Q: The target is an ArsR family transcriptional regulator from Actinomycetes: MTMNGRALVFHALSEPTRLALLEHLRSGEHRVRDLVDHMGLAQSTVSVHLACLRDAGLVTVRAEGRASWFSLRRPDRLDALLRSADDLVEEPA

The starting binder is a nanobody: QLQLVESGGGLVQAGGSMRLSCAASRNVASLVMGWHRQAPGKQRELVAKIYSEFPIYADSVKGRFTISRDNTKNTVYLQMNSLKVEDTAVYYCAAARLLRDFPYWGQGTQVTVSS

Modelled complex:
Amino acid sequence: MTMNGRALVFHALSEPTRLALLEHLRSGEHRVRDLVDHMGLAQSTVSVHLACLRDAGLVTVRAEGRASWFSLRRPDRLDALLRSADDLVEEPA
Amino acid sequence: QLQLVESGGGLVQAGGSMRLSCAASRNVASLVMGWHRQAPGKQRELVAKIYSEFPIYADSVKGRFTISRDNTKNTVYLQMNSLKVEDTAVYYCAAARLLRDFPYWGQGTQVTVSS
Repeated sequence: MTMNGRALVFHALSEPTRLALLEHLRSGEHRVRDLVDHMGLAQSTVSVHLACLRDAGLVTVRAEGRASWFSLRRPDRLDALLRSADDLVEEPA
Repeated sequence: QLQLVESGGGLVQAGGSMRLSCAASRNVASLVMGWHRQAPGKQRELVAKIYSEFPIYADSVKGRFTISRDNTKNTVYLQMNSLKVEDTAVYYCAAARLLRDFPYWGQGTQVTVSS
């Protein structure tokens, strides 16, 4: 694991659109067109965000013919990271 | 800590419309907000949830219901159109941090759709 990998993770998680994609993938594997339909964004926009998430190691992709199916790669590890981030942003008493 | 209060329920004829509101006791802009419903003798089910500006809907309500939020008022809405008798249920407002199950719930508001 390199410093670039850590930076990629934080960059990927800094965008509300990508966080929304992760929330949608909580229910399981989805094709790009399913995510496009739900997000109401252009397919090229969704694809760029998914590539960012994949490059950061937050999602994985399974090819099936011409379709690409995306899912959370390590949902338990992502949960632990976001829990730690939530703890950091809690206001002191 | 976080209190959620639903309003707007009542009796409506099939084919009609109704808007539910959920007032939060504090800022909820960073949370996933959701609506769940429970019909008599059935398990509680997610109807819709929203994070930021991005909603997710149950298949049974897609195209008929719209979830929205007004963060300046700490309020979440559920606009229900083309109501069916099977939409009859107690509707609950809920809140969670991203990628978490919902720990915060309102008391619920009854929606009754008559034929």

Where do they meet?

A: On a mostly helical surface, where target L19, A20, L22 and L82 offer nonpolar contact amid the charges of E23, R26, R83, D86 and E90. All structures and binding effects here are computed, not measured, and reflect how a structure prediction model judges the interface. Numbering is sequential along each chain, not an antibody scheme.

Q: What does the binder substitution R100Y do?

A: R100, in CDR3, forms a salt bridge with target D86 and lies against the like-charged R83. The design is expected to be a weaker binder than the start. Tyrosine still touches R83, but binder L99 leaves target L22. Losing the salt bridge probably outweighs any relief from repulsion.

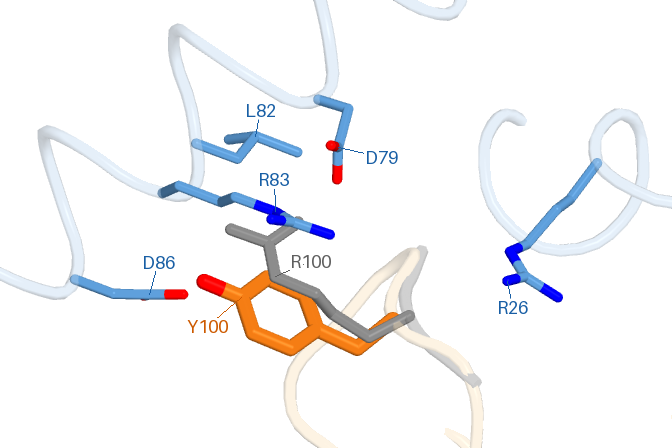
R100Y near target R83 and D86, with the old side chain gray, the new one orange and target residues blue. Throughout, dashed lines are the polar contacts of just the one model drawn; the text goes by what most predictions agree on, which may be fewer bonds.

Q: What about Y57W, L98Q and R100S?

A: Y57 in CDR2 has no steady contact, L98 in CDR3 rests on target L19 and E23, and R100 pairs with D86. A far weaker binder is expected, with no reliable placement on the target. Lost nonpolar packing and charge pairing may both contribute.

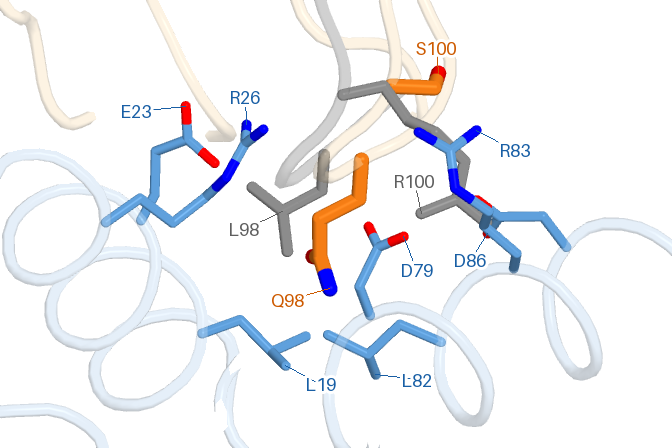
R100S and L98Q near target L19, E23, R83 and D86.

Q: And K49V, F54Y and R100Y?

A: In CDR2, K49 pairs with target E23, while F54 covers T17, A20, M39 and L41; R100 pairs with D86. This design is expected to bind far more weakly. Its pose is uncertain, though removing two salt bridges is a plausible cause.

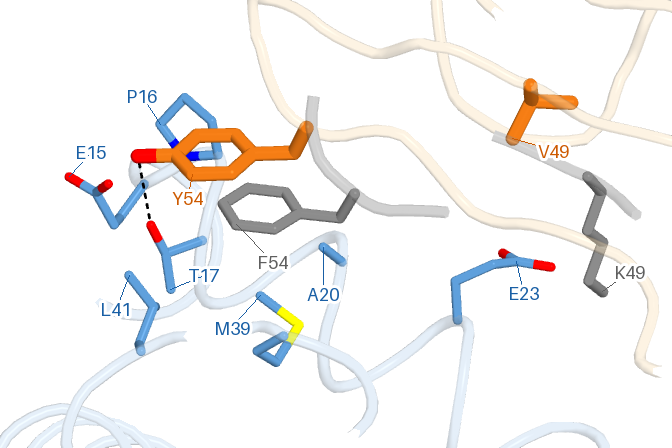
F54Y and K49V near target A20, E23, M39 and L41.

Q: How do F54S, R97K and L99N fare?

A: F54 covers the patch around target M39. In CDR3, R97 pairs with target D86 and E90, and L99 nestles among L22, R26, L78 and L82. The expectation is a much weaker binder. No dependable pose emerges, perhaps because two nonpolar anchors become small and polar.

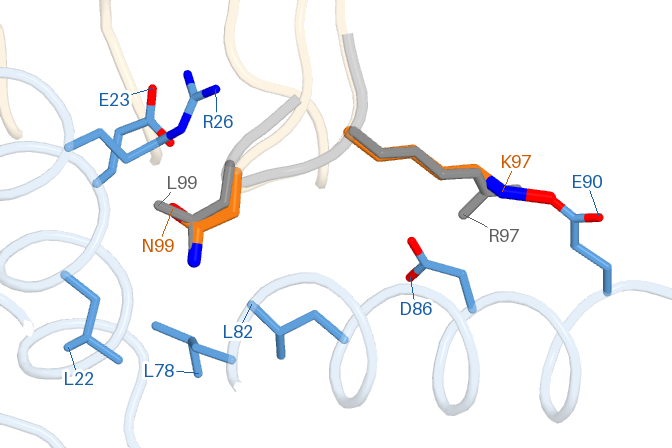
L99N and R97K near target L22, L82, D86 and E90.

Q: What happens with Y51F, L99G and R100S?

A: Y51 in CDR2 touches target L19 and A20, L99 sits against L22 and L82, and R100 pairs with D86. Binding is expected to weaken. F51 keeps both contacts, G99 makes backbone hydrogen bonds to target E23 and R26, and S100 makes one to R26. Binder R97 gains target D87 and binder L98 gains L82, apparently too little to replace the leucine's packing and the arginine's salt bridge.

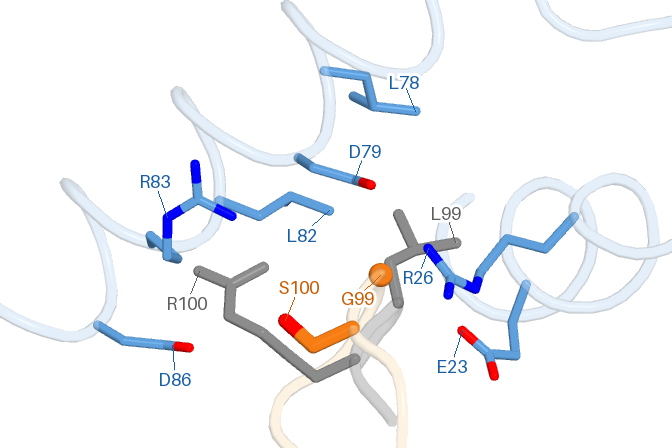
L99G and R100S near target E23, R26, L82 and D86.

Q: And S30D, F54Y and I56Q?

A: S30 in CDR1 has no steady partner, F54 covers the target's M39 patch, and I56 in CDR2 touches target H24. This design is expected to bind about as well as the start, which remains the running best. D30 stays free, Y54 keeps the patch except T17, and Q56 adds a hydrogen bond to H24. Small gains and losses may cancel.

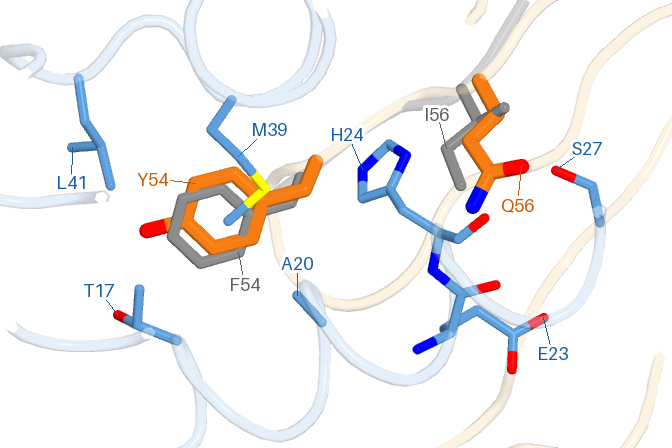
F54Y and I56Q near target T17, H24, M39 and L41.

Q: What of V32S, F54L and I56L?

A: V32 in CDR1 touches target E23, F54 the M39 patch, and I56 H24. A weaker binder is expected. The reshaped side chains may fit less snugly, but there is no trustworthy pose to show it.

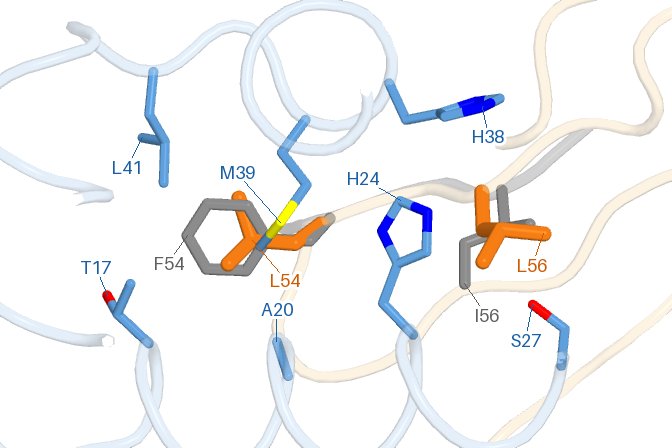
F54L and I56L near target A20, H24 and M39.

Q: How about V32R, R97H and D101L?

A: V32 touches target E23, R97 pairs with D86 and E90, and D101 in CDR3 pairs with target R26. The design is expected to be a far weaker binder. It cannot be placed with confidence, possibly because both CDR3 substitutions remove charges that complement the target.

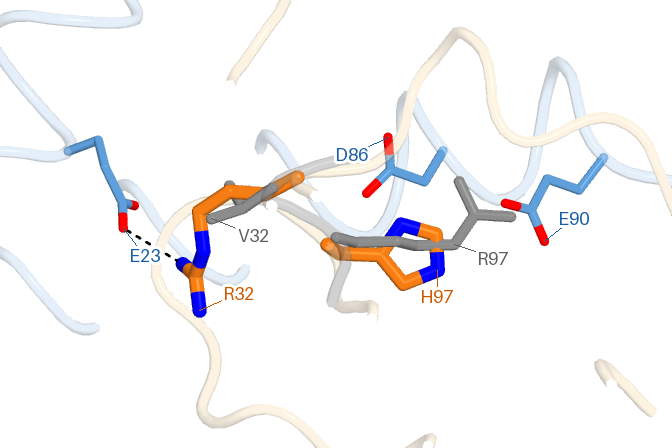
R97H and V32R near target E23, D86 and E90.

Q: What does R97E do alone?

A: R97 lies against target D86 and pairs with both D86 and E90. Reversing its charge is expected to weaken binding. The pose is unresolved, but glutamate would face two acidic residues, making repulsion a likely reason.

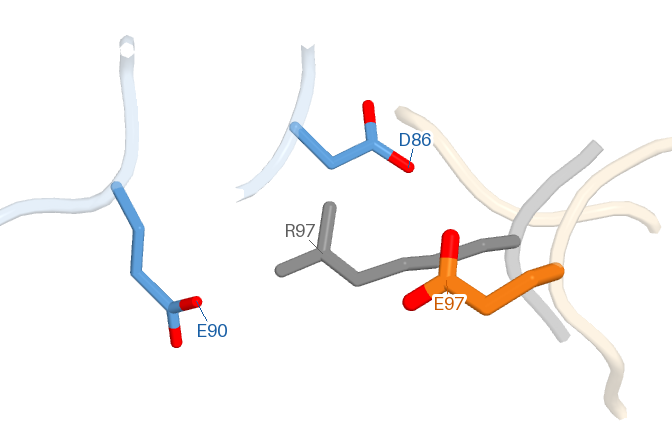
R97E near target D86 and E90.

Q: And L98I?

A: L98 rests on target L19 and E23. This design is expected to be a stronger binder and becomes the running best. I98 keeps the same partners, while binder L99 gains packing against target E23 and loses L78. Isoleucine branches nearer the backbone and may settle the loop differently, though the contacts alone don't explain the gain.

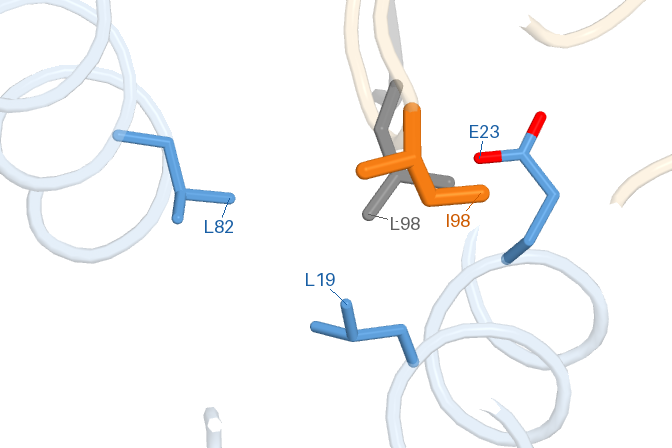
L98I near target L19, E23 and L82.

Q: With I98 carried forward, what does A96R do?

A: A96 in CDR3 has no steady contact. The design is expected to bind more weakly than the running best. R96 forms a salt bridge with target E23 but also approaches target R26, whose positive charge may offset the benefit. Binder I56 also loses contact with E23.

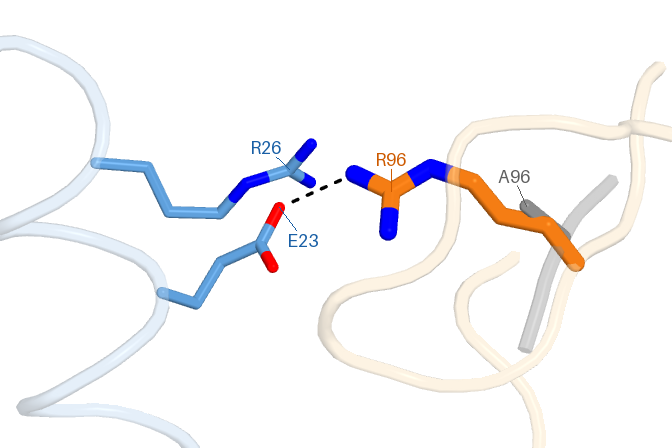
A96R near target E23 and R26.

Q: What about R100D?

A: R100 pairs with target D86 beside R83. Here a weaker binder is expected. Aspartate pairs with R83 instead, but gives up D86 and sits close to target D79, suggesting that the surrounding acids make a negative charge a poor trade.

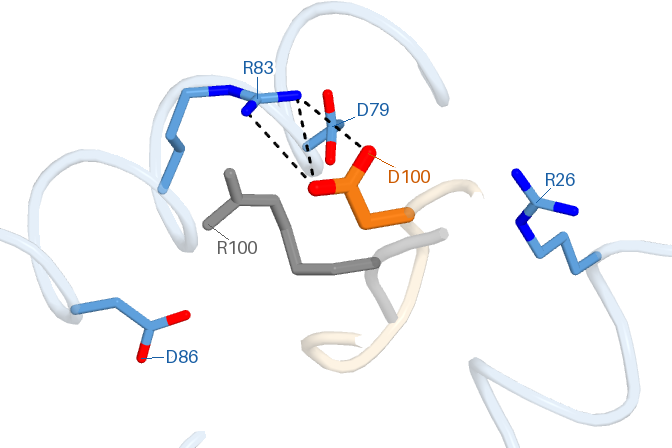
R100D near target D79, R83 and D86.

Q: And F54M, I56H and L99R?

A: F54 covers the target's M39 patch, I56 touches E23 and H24, and L99 contacts L22, E23, R26 and L82. Much weaker binding is expected, and no convincing pose appears. Arginine among leucines and beside target R26 is a plausible culprit, though its effect isn't isolated.

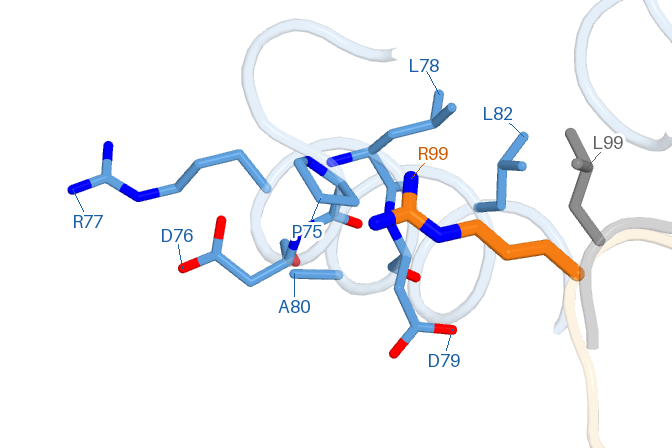
L99R, laid onto the earlier design's pose, near target L78, D79 and L82.

Q: How do F54M, I98L and L99F fare?

A: F54 covers the target's M39 patch, I98 touches L19 and E23, and L99 lies against L22 and L82. The result is expected to be a far weaker binder. L98 keeps those partners and F99 adds target L72 and L78, but M54 shifts toward P16, leaving M39 and L41. That loss and the undoing of L98I may be responsible.

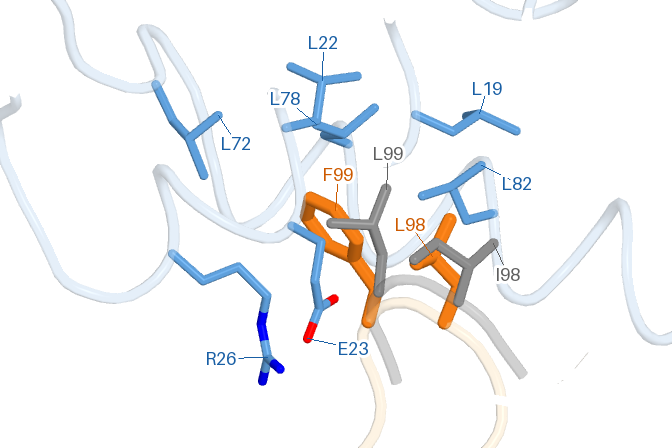
L99F and I98L near target L19, L22, L72 and L78.

Q: What about I56N, A96R and L99F?

A: I56 touches target E23 and H24, A96 has no steady partner, and L99 contacts L22, E23, R26 and L82. A stronger binder is expected, so all three join the running best. N56 hydrogen-bonds to the backbone of target H38, R96 pairs with E23, and F99 adds L78 and a backbone hydrogen bond to target R26, although binder D101 loses its salt bridge. Fuller packing and new hydrogen bonds may explain the gain. Since A96R alone is unfavorable, the combination seems to matter.

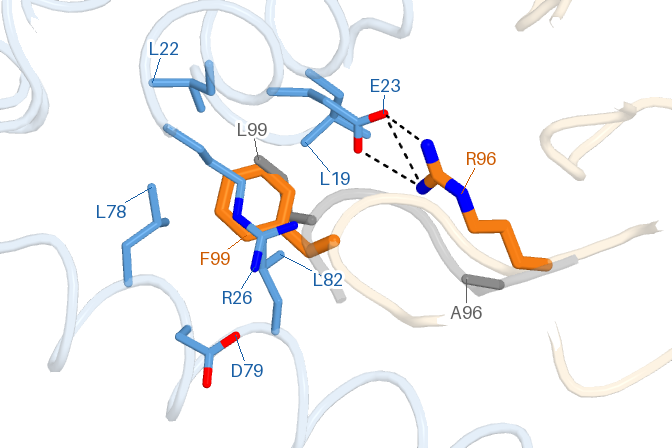
L99F and A96R near target E23, R26, L78 and L82.

Q: On that design, what does R100S do?

A: R100 now pairs with both target D79 and D86. The substitution is expected to give a weaker binder. Serine only grazes target R26, and D101's restored pairing with that residue apparently cannot replace two salt bridges.

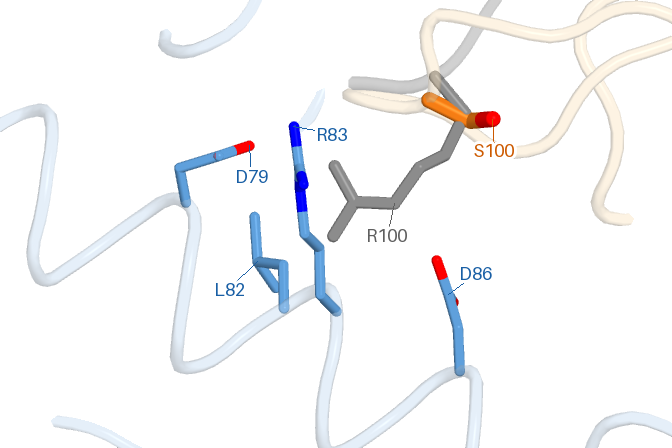
R100S near target D79, R83 and D86.

Q: And S30H, Y51F and R100S together?

A: S30 has no steady contact, Y51 touches target P16, L19 and A20, and R100 pairs with D79 and D86. This design is expected to bind more strongly and becomes the running best. H30 lies against target V89 and E90 and hydrogen-bonds to E90, F51 keeps L19 and A20, and S100 hardly reaches target R26. Binder R97 gains target D87 and F99 gains L72 and D79, while K49 loses its salt bridge. Because R100S alone is unfavorable, S30H, Y51F or both presumably compensate, perhaps through histidine's new contacts.

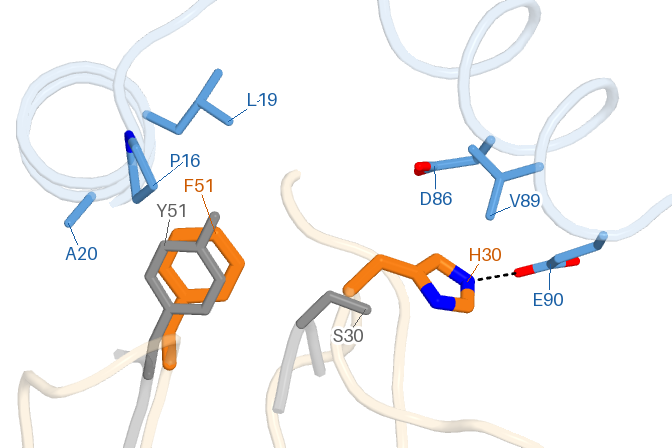
Y51F and S30H near target L19, A20, V89 and E90.

Q: What do F54T, I98Y and F99M do?

A: F54 covers the target's M39 patch, I98 touches L19 and E23, and F99 sits among L22, L72, L78 and L82. The expectation is a far weaker binder, with no reliable pose. Reshaping three nonpolar contacts at once probably spoils the fit.

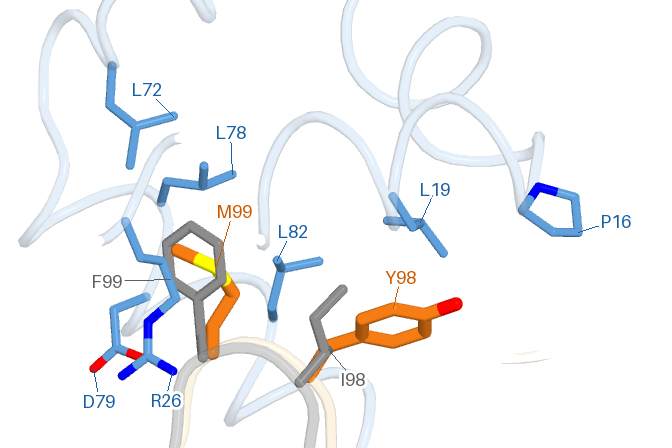
F99M and I98Y near target L19, L72, L78 and L82.

Q: Which design is best overall?

A: The one carrying S30H, Y51F, I56N, A96R, L98I, L99F and R100S. Its interface is confidently predicted, and it is expected to be a far stronger binder than the start.

Its sequence is: QLQLVESGGGLVQAGGSMRLSCAASRNVAHLVMGWHRQAPGKQRELVAKIFSEFPNYADSVKGRFTISRDNTKNTVYLQMNSLKVEDTAVYYCAARRIFSDFPYWGQGTQVTVSS

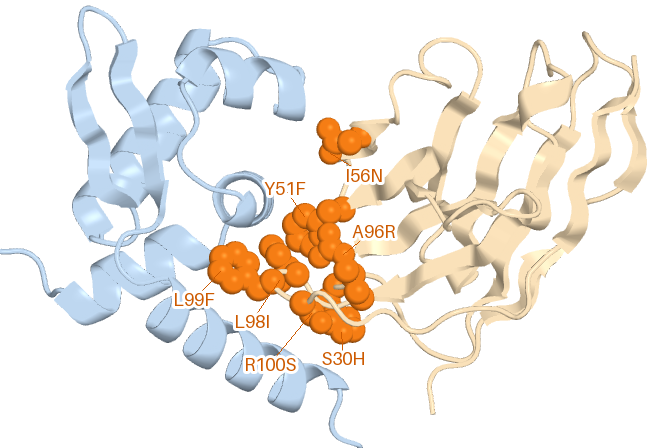
The final complex, with the target pale blue, the binder pale orange and side chains that differ from the start as orange spheres.

Q: What does this target want from a binder?

A: The predictions favor a nonpolar core: isoleucine at binder position 98 against target L19, a large hydrophobic side chain at 99 among L22, L78 and L82, and aromatic rings at 51 over L19 and A20 and at 54 over M39 and L41. Of these, only the isoleucine's benefit is isolated.

Around that core, they favor arginine at 97 facing the target's acidic D86, D87 and E90. The best design also pairs binder R96 with target E23 and binder D101 with target R26, and makes hydrogen bonds from N56 to target H38 and from H30 and the binder's own R26 to target E90.

They disfavor negative charge at 97 or 100, and combinations that put small or polar residues at 54, 98 or 99. Adding R96 or removing R100 is unfavorable alone, and each appears in a design predicted to bind more strongly only alongside other substitutions.